User: The target is NADH dehydrogenase subunit E from Roseobacteraceae, possibly just one domain of it, and the binder is a nanobody.

Target sequence: MKRMMAAASAGLVLTLGACIAPPEGVNPEDVQEYKLAAASIGCEMATEADFQPVELQAGLTREQSTGITSYLLSKGEAERLPGGGVKLTTGACS

Starting nanobody: QLQLVESGGGLVQAGGSLRLSCTASGRIEVMGWFRQGPGKEREFVALIRWSSGSTYYADSVKGRFTISRDNAKNTLYLQMNSLKSEDTAVYYCAARPAVRSRRNPNAYWGKGTRVTVSS

The two are predicted to dock like this:
């Protein structure tokens, strides 16, 4: 008996780029703290300096905050600003 | 582990000045001030990186508030000038210790000090 599990799995979660995971070393609570911290500064991080209060409040490294930013952009929960920064568009920032 | 002791809160008239202090019990990477007004969410005010002394301010306080530190006393200050009624809040000192582990909390926080600006 030939199993066609590979064919059924061909449509796998592996090919579903829509399932986006948080960055390595970041748990869901870190993402929520990031969002609250961004709201505490007005939801916009126009320059790299704007990430400092977010990182202090949420206990994040720059690498982690950069990863969360990319994650939220890929999910459509943040958008790039014309000047190169980001603005959150979800939760308290919607 | 890291202890933060705040002081300097009180009642002040609009246009007046007040200075907050926060003394830390350990080594600091970054310290800052946050505030929460009645019925509002917590808002960032200012921070300072301990080693470099570089500062960063929320737009709402730029030009009116000055954050500083005294390395010898391990103490953070917030000089608040030209106070407005919207500055009324509980002000919290926050610190990121110089040495972090995965089990450290996101930040260490003081108990808060109340600032009331009357018009």
């Amino acid at each position: 008996m030939k199993r066609m599990m590979a064919a059924a799995s061909a449509g796998l979660v592996l090919t579903l780029g829509a399932c986006i995971a948080p960055p390595e070393g970041v748990n869901p609570e870190d993402v929520q703290e990031y969002k609250l911290a961004a709201a505490s500064i007005g939801c916009e991080m126009a320059t790299e300096a704007d990430f400092q209060p977010v990182e202090l409040q949420a206990g994040l490294t720059r690498e982690q905050s950069t990863g969360i930013t990319s994650y939220l952009l890929s999910k459509g929960e943040a958008e790039r600003l014309p000047g190169g920064g980001v603005k959150l568009t979800t939760g308290a920032c919607s | 582990q890291l202890q933060l002791v705040e002081s300097g809160g009180g009642l002040v008239q609009a246009g007046g000045s007040l200075r907050l202090s926060c003394t830390a019990s350990g080594r600091i990477e970054v310290m800052g001030w946050f505030r929460q007004g009645p019925g509002k969410e917590r808002e960032f005010v200012a921070l300072i990186r301990w080693s470099s002394g570089s500062t960063y301010y929320a737009d709402s306080v730029k030009g009116r508030f000055t954050i500083s530190r005294d390395n010898a006393k391990n103490t953070l200050y917030l000089q608040m000038n030209s106070l407005k009624s919207e500055d009324t809040a509980v002000y919290y000192c926050a610190a990121r210790p110089a040495v972090r582990s995965r089990r450290n909390p996101n930040a260490y926080w003081g108990k808060g000090t109340r600032v009331t600006v009357s018009s």

What is the site like?

Expert: It is mostly helical, with hydrophobic I41, P53 and L56 among acidic and polar residues such as D50, Q52, E55 and Q57, followed by a loop at G59 and L60. The nanobody starts with V30, F34, F44, L47, Y56 and W109 against the helical surface. Numbering is sequential along each chain and follows no antibody scheme. Every structure and binding outcome here is a computed prediction, not a measurement.

User: How does G32I/A107Q look for binding?

Expert: Poor; predicted binding deteriorates sharply. Binder G32 and A107 both graze target L56, and A107 also grazes Q57. The candidate has no reliable pose, which suggests too little room for larger side chains, though either mutation could be responsible. The starting design stays as the reference, the best so far.

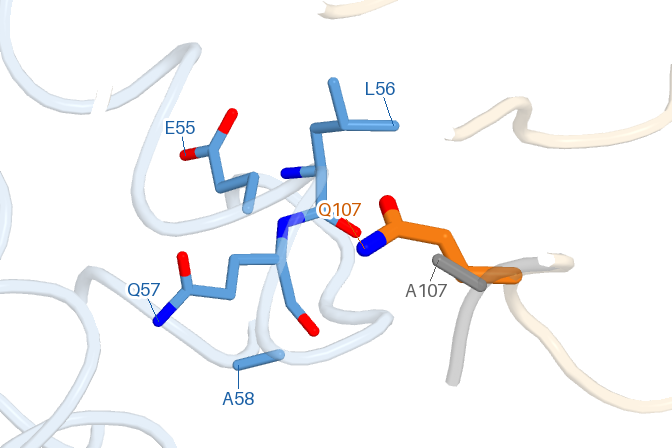
A107Q is laid onto the reference pose near target E55, L56, Q57 and A58, with the old side chain gray, the new one orange and target residues blue. Dashes in these pictures mark polar contacts in a single prediction; the description keeps to bonds found in a majority of the models.

User: Does the V30R/N104G variant lose affinity for the target?

Expert: No, it gains predicted affinity. Binder V30 rests against target L56; arginine keeps that contact and adds a salt bridge to E55. Position 104 makes no lasting contact before or after. The charge pairing is a plausible reason, but the mutations aren't separated. Both enter the reference.

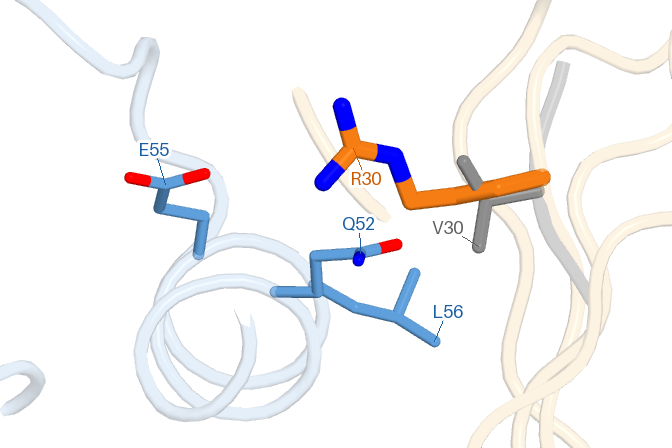
V30R is shown with target Q52, E55 and L56.

User: How's binding affected by P105A?

Expert: Very negatively, in the prediction. Binder P105 has no steady hold on the target, yet the alanine candidate finds no dependable pose. The contacts don't explain this; proline's rigidity may help shape its loop. P105 stays.

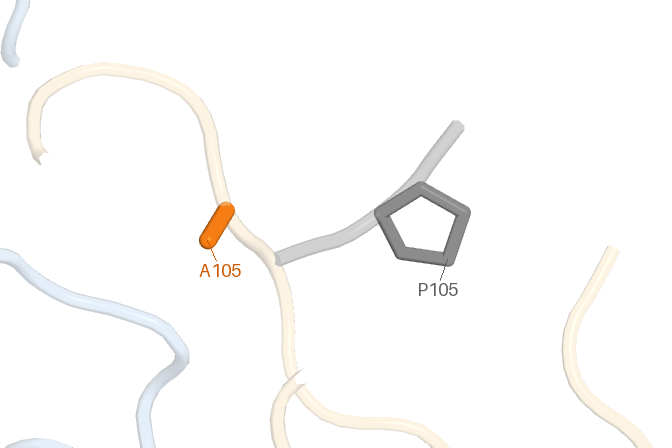
P105A is laid onto the reference pose, with no target residue close enough to draw.

User: Does L47I/R49N weaken binding?

Expert: No, it is predicted to strengthen it. Binder L47 lies against target Q52, P53 and L56, and isoleucine keeps Q52 and L56. R49 only brushes Q52, and asparagine makes no steady contact. Elsewhere, binder R42 gains a hydrogen bond to target Q57, while R30 loses its E55 and L56 contacts. This mixed exchange gives no clear cause. The candidate becomes the reference.

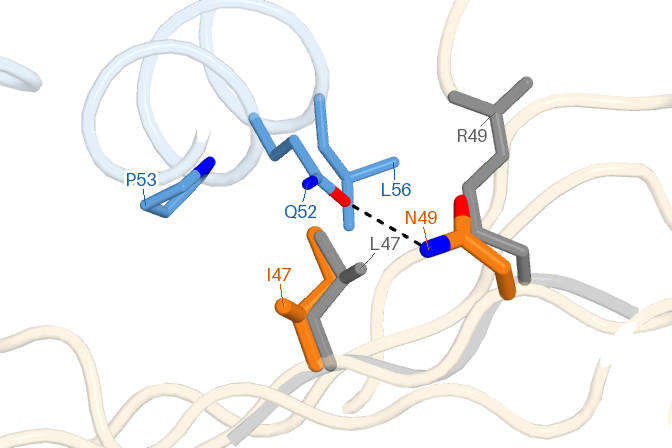
L47I/R49N is shown with target Q52, P53 and L56.

User: How does R96A/N106T look for binding?

Expert: Poor; modelled binding deteriorates. Binder R96 hydrogen-bonds to the backbone of target L60, whereas alanine merely grazes L56. Threonine preserves N106's packing and backbone hydrogen bond with target G59, and binder R30 regains its E55 salt bridge. The lost L60 bond may contribute, but it isn't isolated. The reference stands.

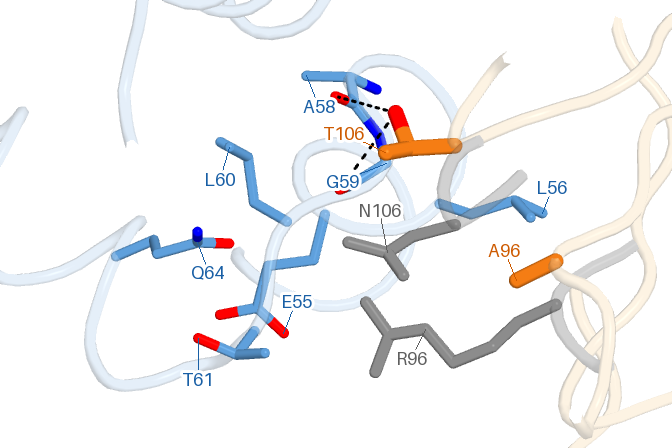
R96A/N106T is shown with target residues including L56, G59 and L60.

User: Does the Y56L/A94L variant lose affinity?

Expert: Yes, much of the predicted affinity is lost. Binder Y56 covers target A49, D50 and P53 and hydrogen-bonds to D50; leucine reaches only P53. Binder A94 touches target L56, and leucine there adds Q57, but binder F34 loses its L56 contact. Lost aromatic coverage and crowding could both matter. Neither mutation is kept.

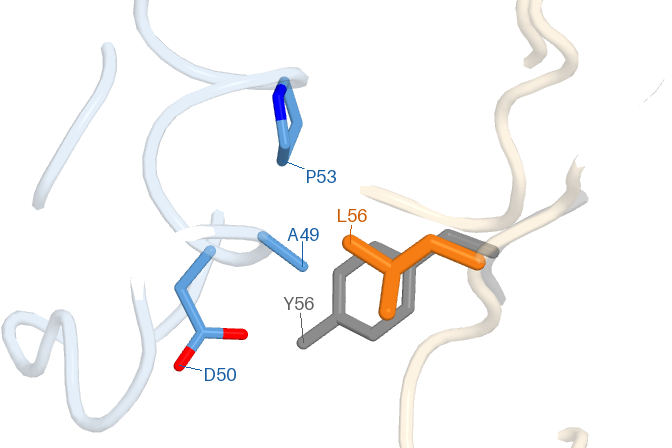
Y56L is shown with target A49, D50 and P53.

User: How's binding affected by A94F?

Expert: Negatively, with a large predicted drop. Alanine fits against target L56, while phenylalanine leaves the nanobody without a convincing placement. The space probably cannot take a ring, and A94 stays.

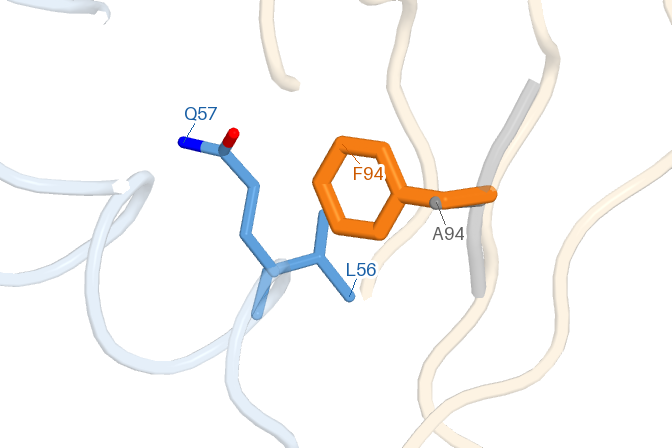
A94F is laid onto the reference pose near target L56 and Q57.

User: Does I47N weaken binding?

Expert: Yes, greatly, according to the prediction. Isoleucine sits against target Q52 and L56, but asparagine only skims these and P53. Binder R42 loses its hydrogen bond to Q57 and F44 its backbone bond to S40, although N106 gains one to target Q64. A polar amide seems a poor match for this largely hydrophobic patch. I47 stays.

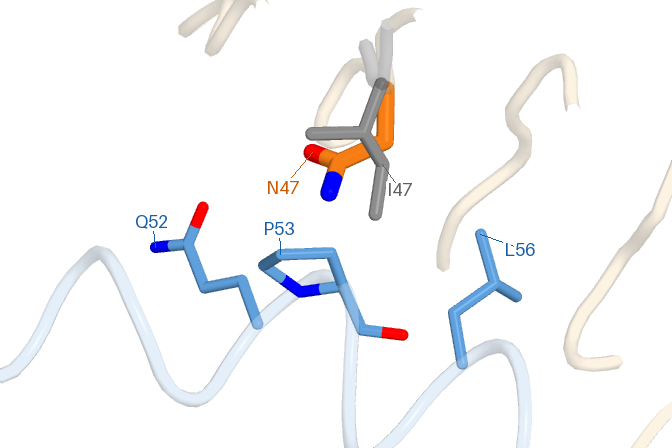
I47N is shown with target Q52, P53 and L56.

User: How does G32Y/R96Q look for binding?

Expert: Poor; computed binding falls steeply. In the reference, binder G32 grazes target L56 and R96 bonds to the L60 backbone. The candidate has no trustworthy pose from which to read new contacts, and it is dropped.

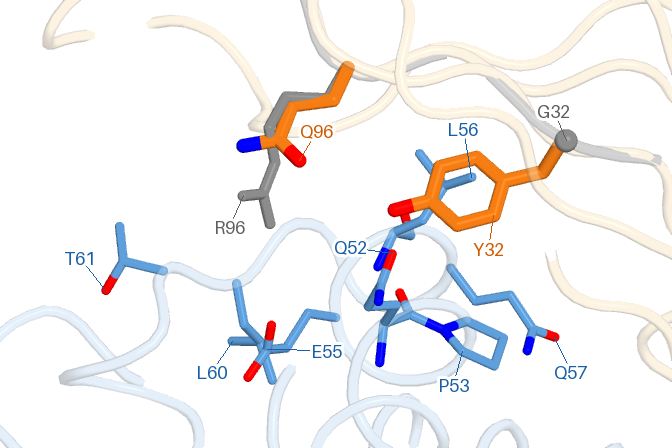
G32Y/R96Q is laid onto the reference pose near target residues including L56, Q57 and L60.

User: Does G32Y alone lose affinity?

Expert: Yes, the predicted loss is large, again with no settled pose. Tyrosine is therefore enough to do the damage with R96 intact. Glycine's lack of a side chain probably leaves room for target L56, so the reference keeps G32.

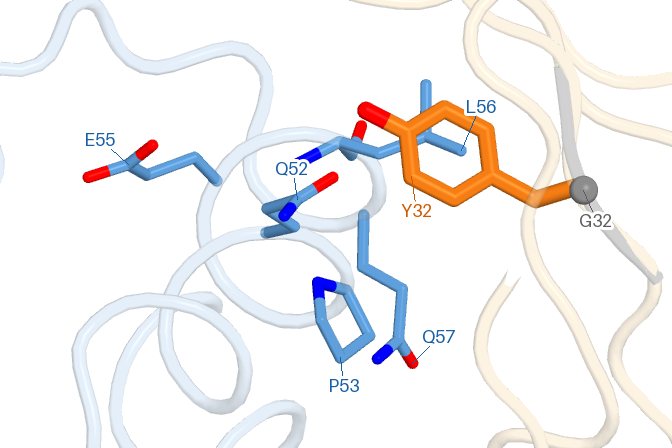
G32Y is laid onto the reference pose near target Q52, P53, E55, L56 and Q57.

User: How's binding affected by N106K?

Expert: Positively, in the prediction. Binder N106 touches target G59 and hydrogen-bonds to its backbone. Lysine gives up that bond but keeps the packing and reaches target D30, forming a salt bridge. Its length and positive charge appear to suit this acidic neighbour. This candidate is the new reference.

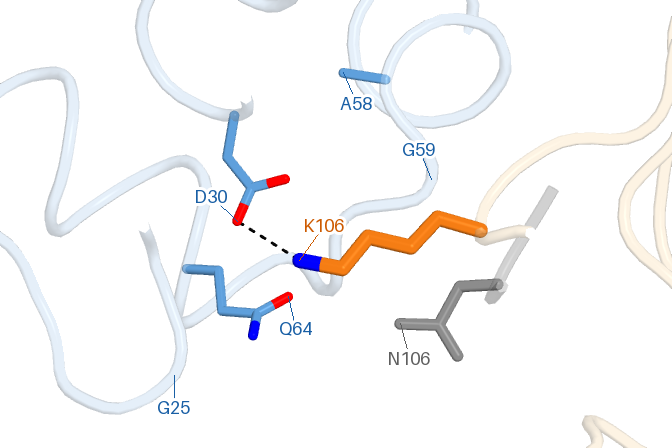
N106K is shown with target G25, D30, A58, G59 and Q64.

User: Does R30V/I47L weaken binding?

Expert: Yes, restoring these starting residues is predicted to weaken it greatly. In the current reference, binder R30 hydrogen-bonds to target Q52; valine touches L56 instead. Both I47 and L47 meet Q52, P53 and L56. Binder F34 loses its P53 contact, while N49 gains a hydrogen bond to Q52. The lost arginine bond or leucine's different branching may matter, but their effects aren't separated. The reference holds.

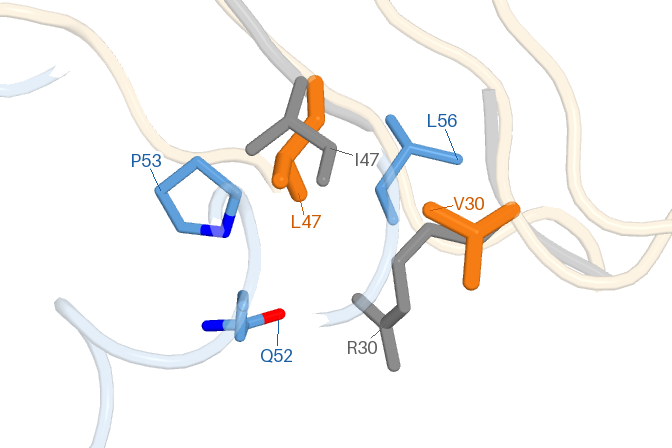
R30V/I47L is shown with target Q52, P53 and L56.

User: How does R30Y/R96D look for binding?

Expert: Unremarkable, with predicted binding about unchanged. Tyrosine replaces R30's hydrogen bond to target Q52 with packing, and aspartate loses R96's bond to L60, only brushing L56. Neither arginine seems indispensable, though one mutation could be offsetting the other. The reference is retained.

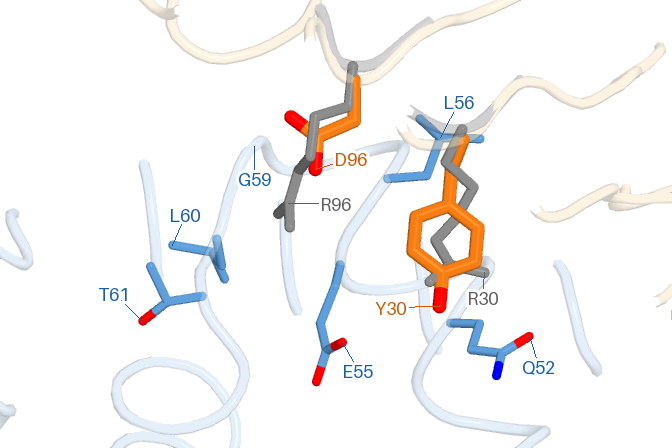
R30Y/R96D is shown with target residues including Q52, L56 and L60.

User: Does the Y56F/R96S variant lose affinity?

Expert: Yes, predicted affinity is lost. Phenylalanine still covers target A49, D50 and P53 but lacks the hydroxyl that bonds to D50. Serine loses the L60 bond and barely reaches L56. Binder A94 also loses its L56 contact, while R30 regains the E55 salt bridge. Since the previous candidate tolerates losing R96, the hydroxyl is a reasonable but unproven suspect. Neither mutation carries forward.

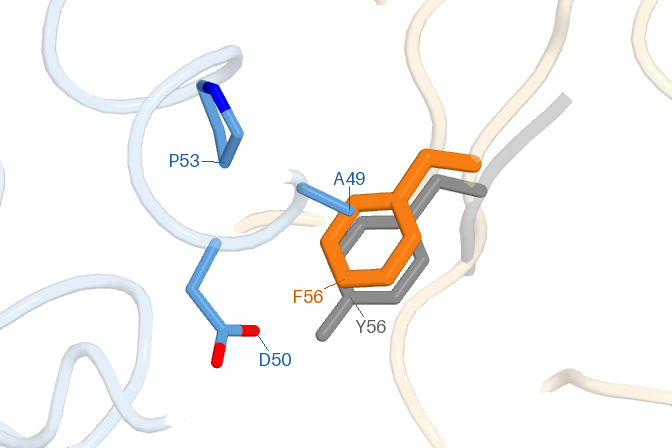
Y56F is shown with target A49, D50 and P53.

User: How's binding affected by I47Q/K106Y?

Expert: Very negatively, as modelled, and no reliable pose emerges. The candidate puts a polar side chain where I47 meets target Q52, P53 and L56, and removes the charge that pairs with target D30. Either could hurt, and the reference is unchanged.

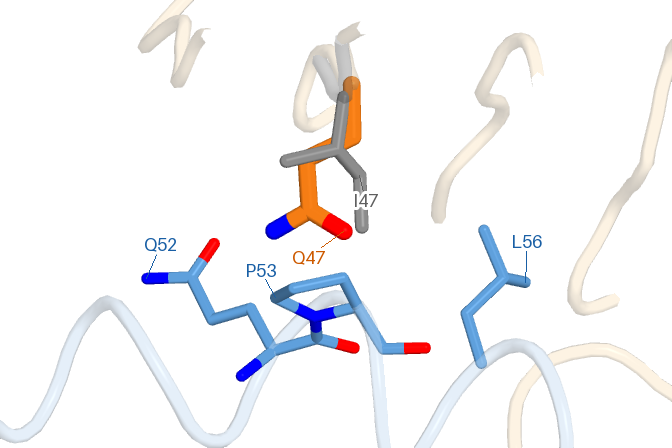
I47Q is laid onto the reference pose near target Q52, P53 and L56.

User: Does I47T/Y56R weaken binding?

Expert: Yes, predicted binding is far weaker, with no credible placement. Binder I47 and Y56 normally share target P53. Threonine is smaller and more polar, and arginine lacks the ring, so that packing plausibly fails despite acidic D50 nearby. The candidate is set aside.

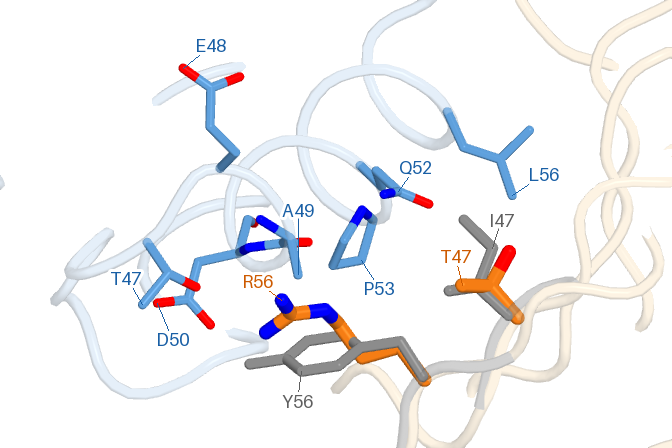
I47T/Y56R is laid onto the reference pose near target residues including D50, Q52, P53 and L56.

User: Which design is best overall?

Expert: The one carrying V30R/L47I/R49N/N104G/N106K, which has a confidently modelled interface and is predicted to bind far better than the start.

Final nanobody: QLQLVESGGGLVQAGGSLRLSCTASGRIERMGWFRQGPGKEREFVAIINWSSGSTYYADSVKGRFTISRDNAKNTLYLQMNSLKSEDTAVYYCAARPAVRSRRGPKAYWGKGTRVTVSS

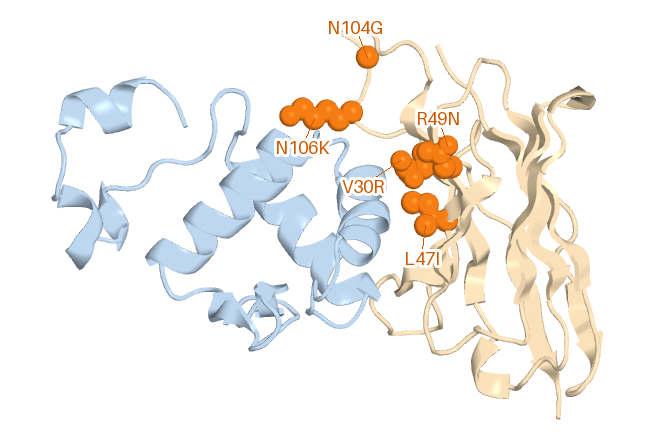
The whole final complex shows the target in pale blue, the binder in pale orange and side chains that differ from the start as orange spheres.

User: What does this target want from a binder?

Expert: The predictions favor hydrophobic and aromatic coverage of target P53, L56 and Q57, supplied by binder F34, F44, I47 and W109. F44 also touches target I41 and bonds backbone to backbone with S40. At binder position 56 they favor tyrosine, which offers both a ring and a hydrogen bond to target D50.

Around that core, they favor long, positive side chains. Binder K106 pairs with target D30, the only gain traced to a single mutation. R42 engages target E33 and Q57, R30 bonds to Q52, and R96 and R100 reach the backbone of L60 and G59, although R30 and R96 can be replaced together with little predicted change.

They disfavor bulk at binder positions 32 and 94, polar residues at 47, and alanine in place of P105, which appears to matter even without a steady target contact.